The target is a YciI family protein from Bacteroidota.

Target sequence: MKEFMLLIRTQGDHLAELSPEQQQQHLKKVMTYMGGLMQSGKLNSAQPLDMEGVIISGAAGKLKDGPFNETKEVIAGYFLVQANSLEEAIQIAKENPVFEDGTGARIEVRPIKVMEGING

Starting nanobody, numbered sequentially along the chain: QVQLQESGGGLVQAGGSLRLSCAASGRTGLINYMGWFRQAPGKEREFVAAIDLSSGSTYDADSVKGRFAISRDNAKNTVYLQMNSLKPEDTAVYYCAAGMYPEMVLDPDPVGYWGQGTQVTVSS

Backbone model:
């Protein structure tokens, strides 16, 4: 099996417009999704990310930081999954509850590169 | 896959003690919380106790507070439930549970990993 990164991309805080009850239901769906992946041995790691953050850019000796734009697409979290192929990883991504709330979310599915001396 | 193996159940007189064990094996890297649920015949599952494996913080149901204590041995990927002052009402099948977040082991409908259970019978 190979590892794949699923980057959850949203337009701002995708939960902010949900009622508390809707947020609770979303959380329950996410936990069911994660539980299924754990039980089948397909989940290696997952974390939600806070909406606040800083972008560091530039070159050595001239680095700058910058704020997030609230209307900009952000990474709301990630899943690191085990799958036998990119096609299987895509199917795992399609099952993510983030698509059920009509939030304009996108999931970027990327194979993990194996590099000798780092993760190889 | 994670496998949870319970042990330590049995028959005990009221007022007695038992210690349950739950050993986790397999891909345990995502397990941050472990705990115990129980189900008596004809009753709903109920939360008993849980522990944050990182901090050692514990959670106890009111019905067992002061009588049961959960503990951990992280080197063995094992948690223990010390059950003291047992009552006939404690008679149940005790299930080990494990998960990534506290909600996975504190909710009586856990979605993480479950063991097969061990019977505890407390006679009067």
């Amino acid at each position: 099996m190979k590892e794949f990164m699923l980057l959850i991309r949203t337009q701002g805080d995708h939960l902010a417009e949900l009622s508390p009850e809707q947020q609770q239901q979303h959380l329950k769906k996410v936990m069911t999704y994660m539980g299924g992946l754990m039980q089948s041995g397909k989940l290696n790691s997952a974390q939600p990310l806070d909406m606040e953050g800083v972008i560091i850019s530039g070159a050595a000796g001239k680095l700058k930081d910058g704020p997030f734009n609230e209307t900009k697409e952000v990474i709301a979290g990630y899943f690191l999954v085990q799958a036998n192929s990119l096609e299987e990883a895509i199917q795992i991504a399609k099952e993510n509850p983030v698509f059920e709330d009509g939030t304009g979310a996108r999931i970027e599915v990327r194979p993990i590169k194996v590099m000798e001396g780092i993760n190889g | 896959q994670v496998q949870l193996q319970e042990s330590g159940g049995g028959l005990v007189q009221a007022g007695g003690s038992l210690r349950l064990s739950c050993a986790a094996s397999g891909r345990t890297g995502l397990i941050n919380y472990m705990g115990w649920f129980r189900q008596a015949p004809g009753k709903e599952r109920e939360f008993v106790a849980a522990i944050d494996l990182s901090s050692g913080s514990t959670y106890d149901a009111d019905s067992v507070k002061g009588r049961f204590a959960i503990s951990r041995d992280n080197a063995k990927n094992t948690v223990y439930l010390q059950m003291n002052s047992l009552k006939p009402e404690d008679t149940a099948v005790y299930y080990c549970a494990a998960g990534m977040y506290p909600e996975m082991v504190l909710d009586p409908d856990p979605v993480g990993y479950w063991g097969q259970g061990t019977q505890v019978t407390v006679s009067s």

All structures and binding effects here are computed estimates that only experiments could confirm.

The predicted effect of the nanobody replacements L30V in CDR1 and G99F and Y113F in CDR3 was weaker binding. Neither the starting sequence nor this mutant settled into a reliable position on the target, so no contact could explain the drop.

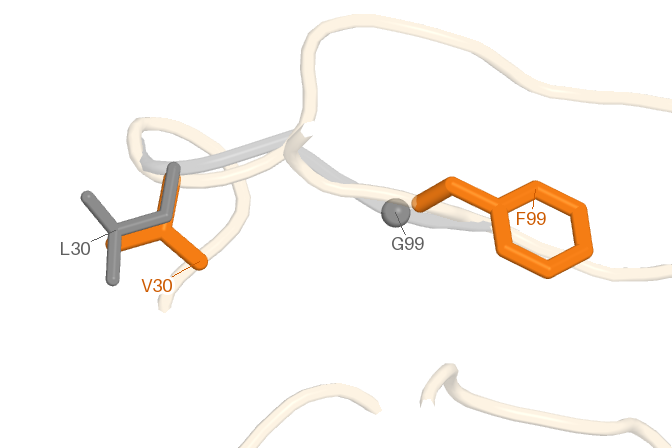
L30V and G99F, with the old binder overlaid on the new pose and no target residue close enough to draw; close-ups show old side chains in gray, new ones in orange and target residues in blue. In every panel, a dashed line is a polar contact in that particular model; only those that persist from model to model count as bonds in the text.

R27V and L30F in CDR1, when compared with the parent sequence (the best design so far, here still the starting one), produced looser predicted binding. Removing a positive charge and adding an aromatic ring made the loop more hydrophobic, but its placement remained uncertain.

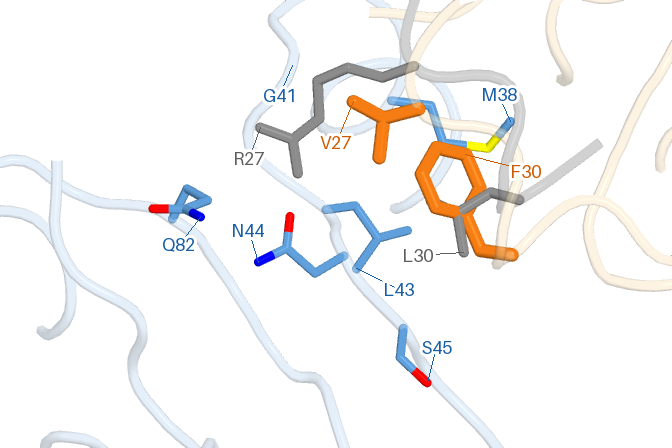
L30F and R27V, with target residues including M38, L43, N44 and S45.

Per the model, R27F with L30R probably impaired recognition of the target. The pair effectively moved the arginine three places along CDR1, again without yielding a dependable complex.

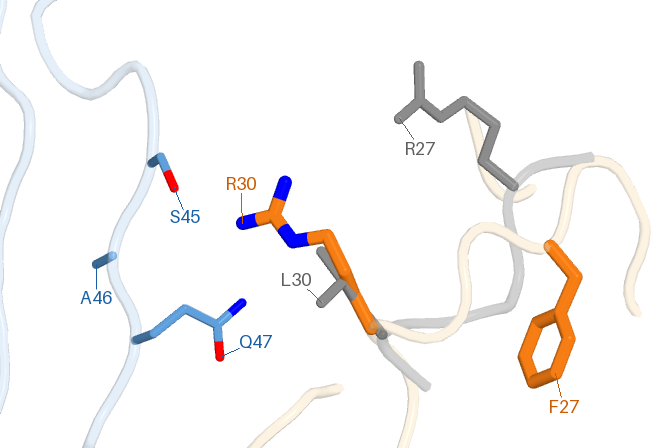
L30R and R27F near target S45, A46 and Q47, with the old binder overlaid on the new pose.

With L30S and E103D, the predicted result was weaker binding. The CDR1 leucine became small and polar, while the CDR3 acid was shortened by one carbon. There was still no trustworthy interface to interpret.

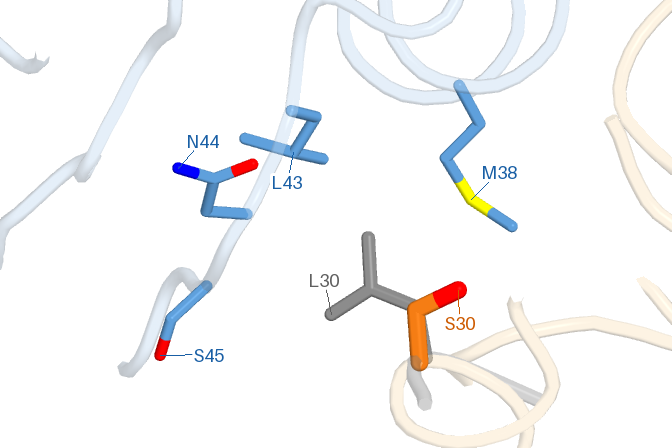
L30S beside target M38, L43, N44 and S45.

L30I, E103K and Y113L produced predicted binding about equivalent to that of the parent sequence, which was retained. Reversing a charge and removing a ring in CDR3 made little net difference, though a tie between two designs that the model could not place said little about either position.

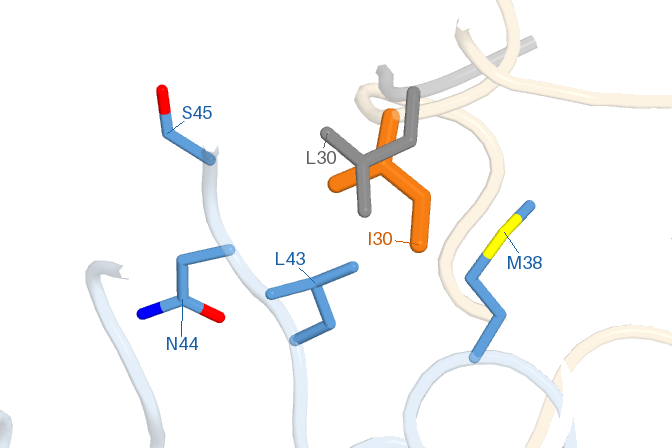
L30I beside target M38, L43, N44 and S45.

L30I paired with G112A in CDR3 probably impaired recognition, according to the model. These were modest changes, a leucine isomer and an added methyl group, and the binding mode stayed too uncertain to show why they hurt.

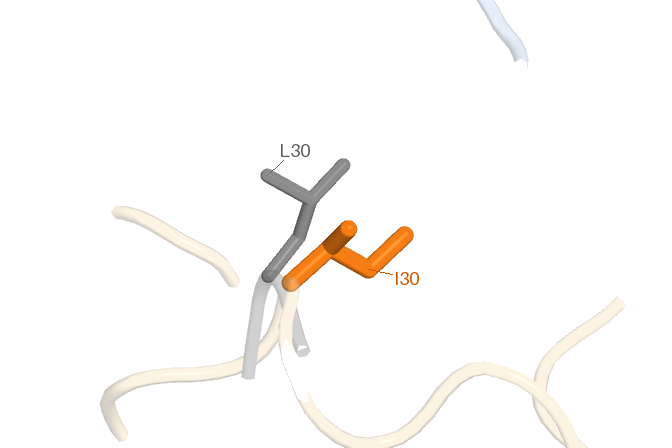
L30I, with the old binder overlaid on the new pose and no target residue within drawing range.

The predicted effect of Y101F, L106Q and P110A, all in CDR3, was much stronger binding. A credible complex appeared, in which F101 rested against the target's helical M31 and M34, and A110 also touched M31. Q106 made no consistent contact.

Methionine's flexible, nonpolar side chain suits hydrophobic partners, so dropping the tyrosine hydroxyl may have improved the fit. Removing a proline may also have let the loop bend toward the helix. The three replacements came together, so none could take sole credit, and all were carried into the new parent sequence.

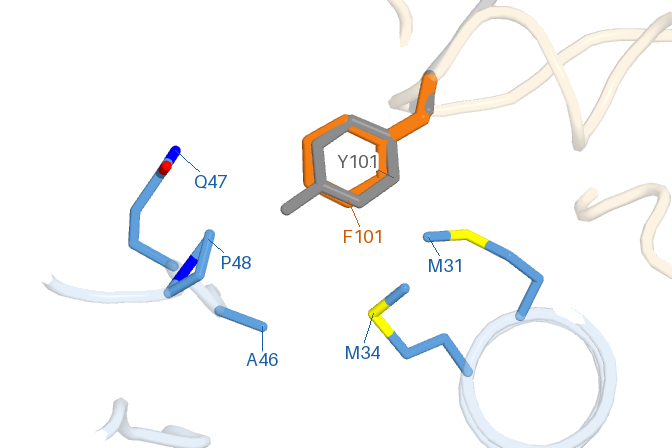
Y101F with target M31, M34, A46, Q47 and P48.

M100R, F101Y and A110P, set against this new parent sequence, produced far looser predicted binding. The nanobody's M100 had lain against target M38, with F101 and A110 covering M31 and M34, but the mutant had no reliable placement. It undid two of the preceding replacements and put a charge where two methionines had met, and any of these could have disrupted the nonpolar fit.

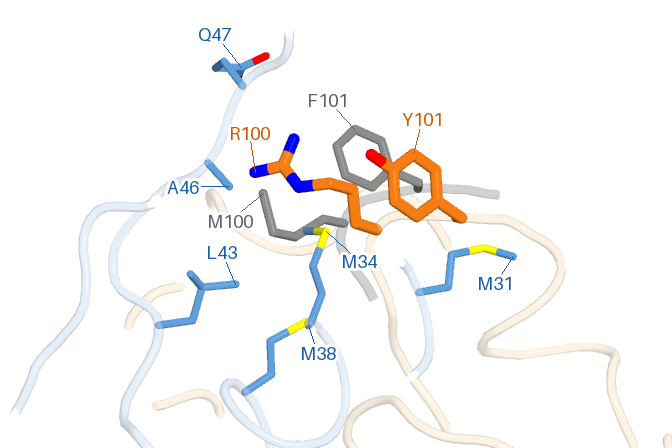
F101Y and M100R, with target residues including M31, M34, M38 and L43.

Per the model, L30F, D109T and Y113P probably impaired recognition severely. In the parent sequence, L30 nestled against target M38, L43 and N44, D109 formed a backbone hydrogen bond with target T32, and Y113 leaned on M38. With all three changed, the model could no longer position the nanobody. Disturbing two partners of M38 at once may have been costly, and proline could also have distorted the base of CDR3.

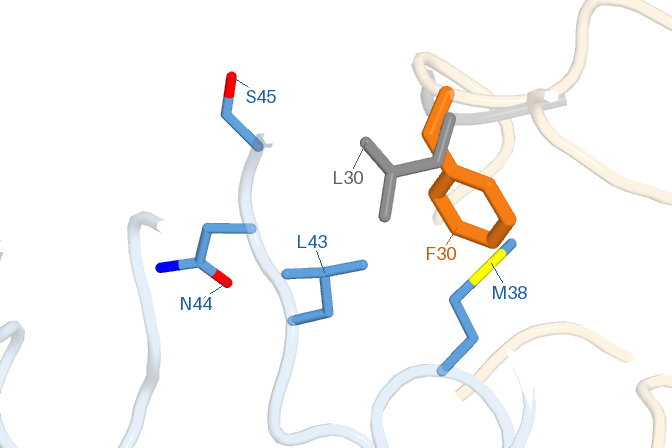
L30F beside target M38, L43, N44 and S45, with the mutant overlaid on the earlier design's pose.

For Y33A in CDR1 and P102V in CDR3, the computed effect was stronger binding. Neither position held a steady contact before or after, but the nanobody's E103 now lay against target M31, presumably through the nonpolar stem of its side chain. The benefit may have been indirect, with a smaller residue at 33 or a freer backbone at 102 letting CDR3 settle differently. Both replacements joined the parent sequence.

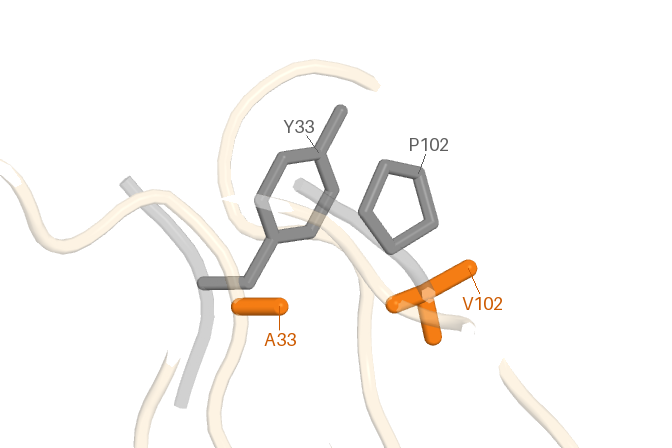
Y33A and P102V, with no target residue near enough to be drawn.

G99D and M104F in CDR3 produced much looser predicted binding than the parent sequence. G99 had only grazed target M38, while M104 had fitted against M31 and M34, and the mutant lost any well-defined binding mode. An acid may be unwelcome beside M38, and a rigid ring may not mold itself to two methionines as the original flexible chain could.

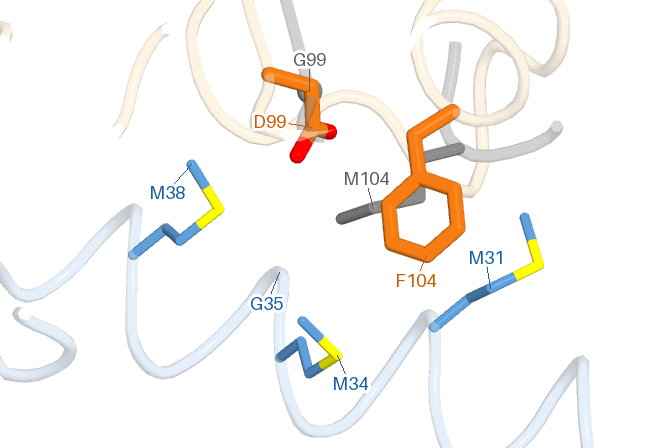
M104F and G99D with target M31, M34, G35 and M38.

In the model, L30F with the CDR3 replacement D107E probably impaired recognition, despite several new contacts. E107 formed a salt bridge with target K28, where the shorter D107 had found no steady partner. The nanobody's M100 reached target L43 and S45, and Y113 hydrogen-bonded to the backbone of M38.

F30, however, kept only target N44, giving up leucine's contacts with M38 and L43. That hydrophobic fit may have been worth more than the gains, since salt bridges exposed to water often contribute little.

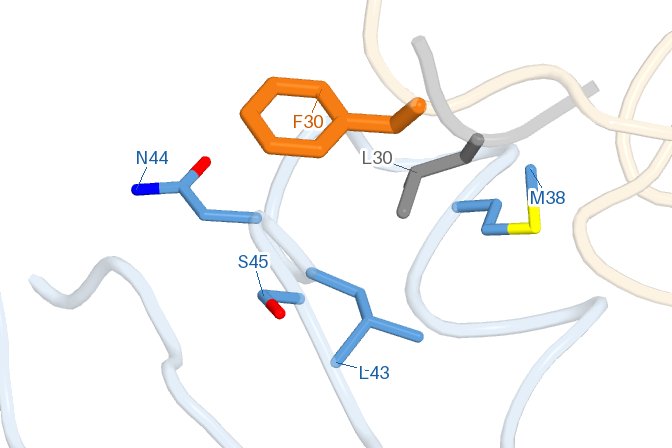
L30F with target M38, L43, N44 and S45.

The expected effect of F101G, E103T and G112L was far weaker binding, and no reliable complex remained. The replacements removed the ring resting on target M34 and shortened the side chain touching M31. They also added bulk where glycine had skimmed target G35, M38 and Q39. Both lost packing and crowding against the helix were plausible causes.

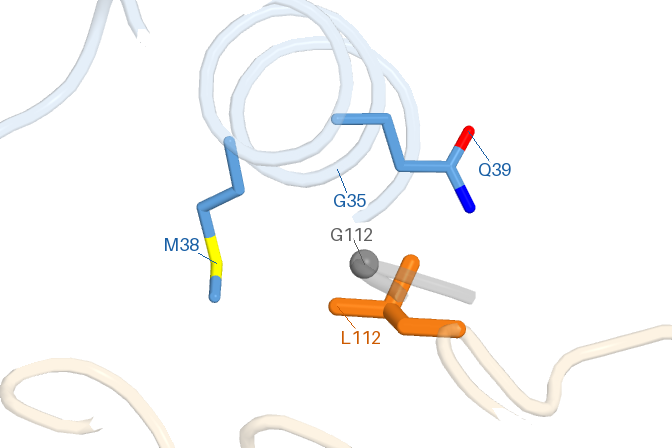
G112L next to target G35, M38 and Q39.

G99I, M104W and D109Y, compared with the parent sequence, produced much looser predicted binding, and the nanobody shifted on the target. W104 kept target M31 but exchanged M34 for Q24 and L27. Y109 lay against K28 and M31, whereas D109 had by now only brushed T32, and I99 lost glycine's faint contact with M38.

Elsewhere, the nanobody's L30 gained target S45, M100 gained M31, and Y113 bonded to the M38 backbone. But E103 left M31, and V111 lost its backbone hydrogen bond with target Q39. The larger side chains seemed to favor a different, poorer seating.

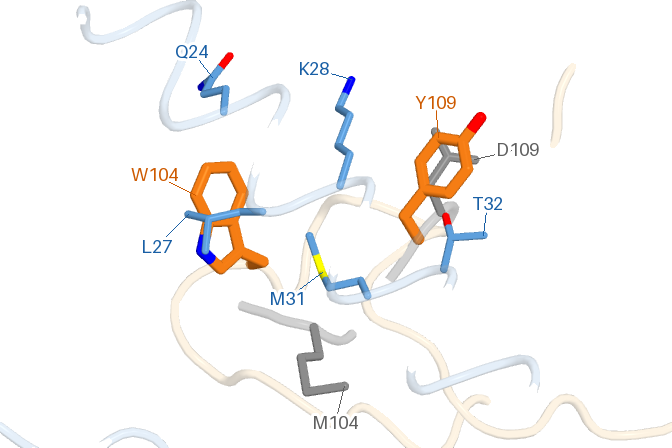
M104W and D109Y with target Q24, L27, K28, M31 and T32, the old binder overlaid on the new pose.

Per the model, G99W, D107V and D109Y probably impaired recognition greatly. Neither W99 nor V107 engaged the target consistently, while Y109 hydrogen-bonded to target Q24 and rested on K28 and M31. The nanobody moved again, its M104 trading target M34 for L27, and the E103 contact with M31 and V111 bond with Q39 both disappeared. Both displaced mutants shared Y109 and a bulky residue at 99, making these suspects without separating their effects.

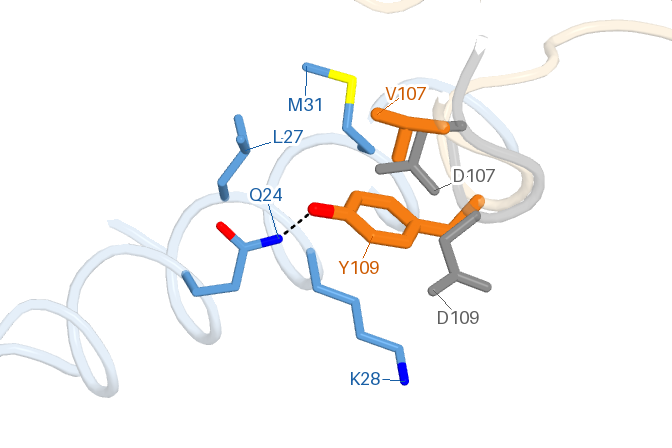
D109Y and D107V with target Q24, L27, K28 and M31, the old binder overlaid on the new pose.

With F101L and Y113Q, binding was predicted to be neither stronger nor weaker, and the parent sequence stayed. L101 touched target M31 where F101 had touched M34, and Q113 only skimmed M38 and Q39 where tyrosine had rested on M38. Neither aromatic ring appeared essential, although opposing effects could have canceled.

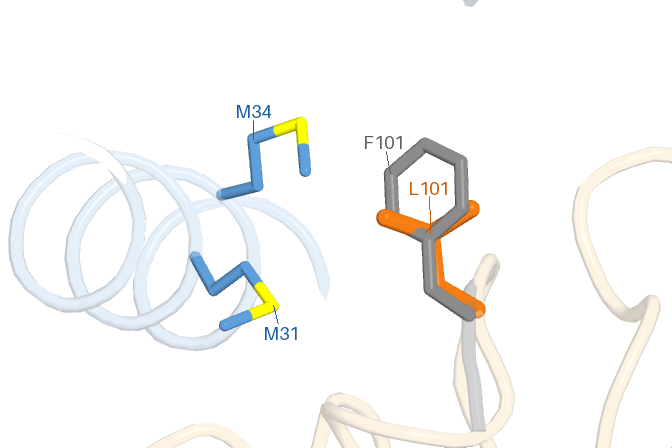
F101L with target M31 and M34.

The best design overall carried Y33A, Y101F, P102V, L106Q and P110A. It was predicted to bind far better than the starting nanobody, with moderate confidence in the modelled interface.

Final sequence: QVQLQESGGGLVQAGGSLRLSCAASGRTGLINAMGWFRQAPGKEREFVAAIDLSSGSTYDADSVKGRFAISRDNAKNTVYLQMNSLKPEDTAVYYCAAGMFVEMVQDPDAVGYWGQGTQVTVSS

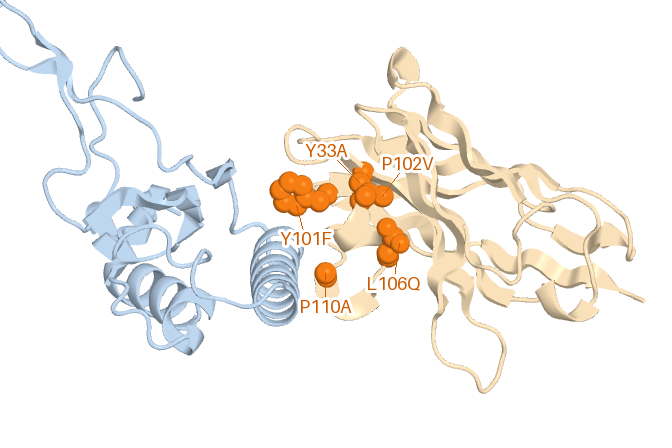
The whole final complex, with the target in pale blue, the binder in pale orange and side chains that differ from the start as orange spheres.

For this target, the predictions favor nonpolar coverage of the helical methionines M31, M34 and M38, supplied mostly by CDR3. That means flexible methionines at binder positions 100 and 104, phenylalanine or perhaps leucine at 101, and a small alanine at 110, with E103 also lying on M31. Leucine at binder position 30 spans target M38, L43 and N44, and V111 provides a backbone hydrogen bond with Q39. Y113 adds to the cover on M38 but seems replaceable. Away from direct contact, the predictions favor A33 together with V102.

They also favor keeping the binder's glycines at 99 and 112, and avoiding a charge at 100 or aromatic rings at 30, 104 and 109, though each of these lessons came from combined replacements. New contacts toward target Q24, L27 and K28 did not pay off in mutants that also gave up part of their hold on the methionines.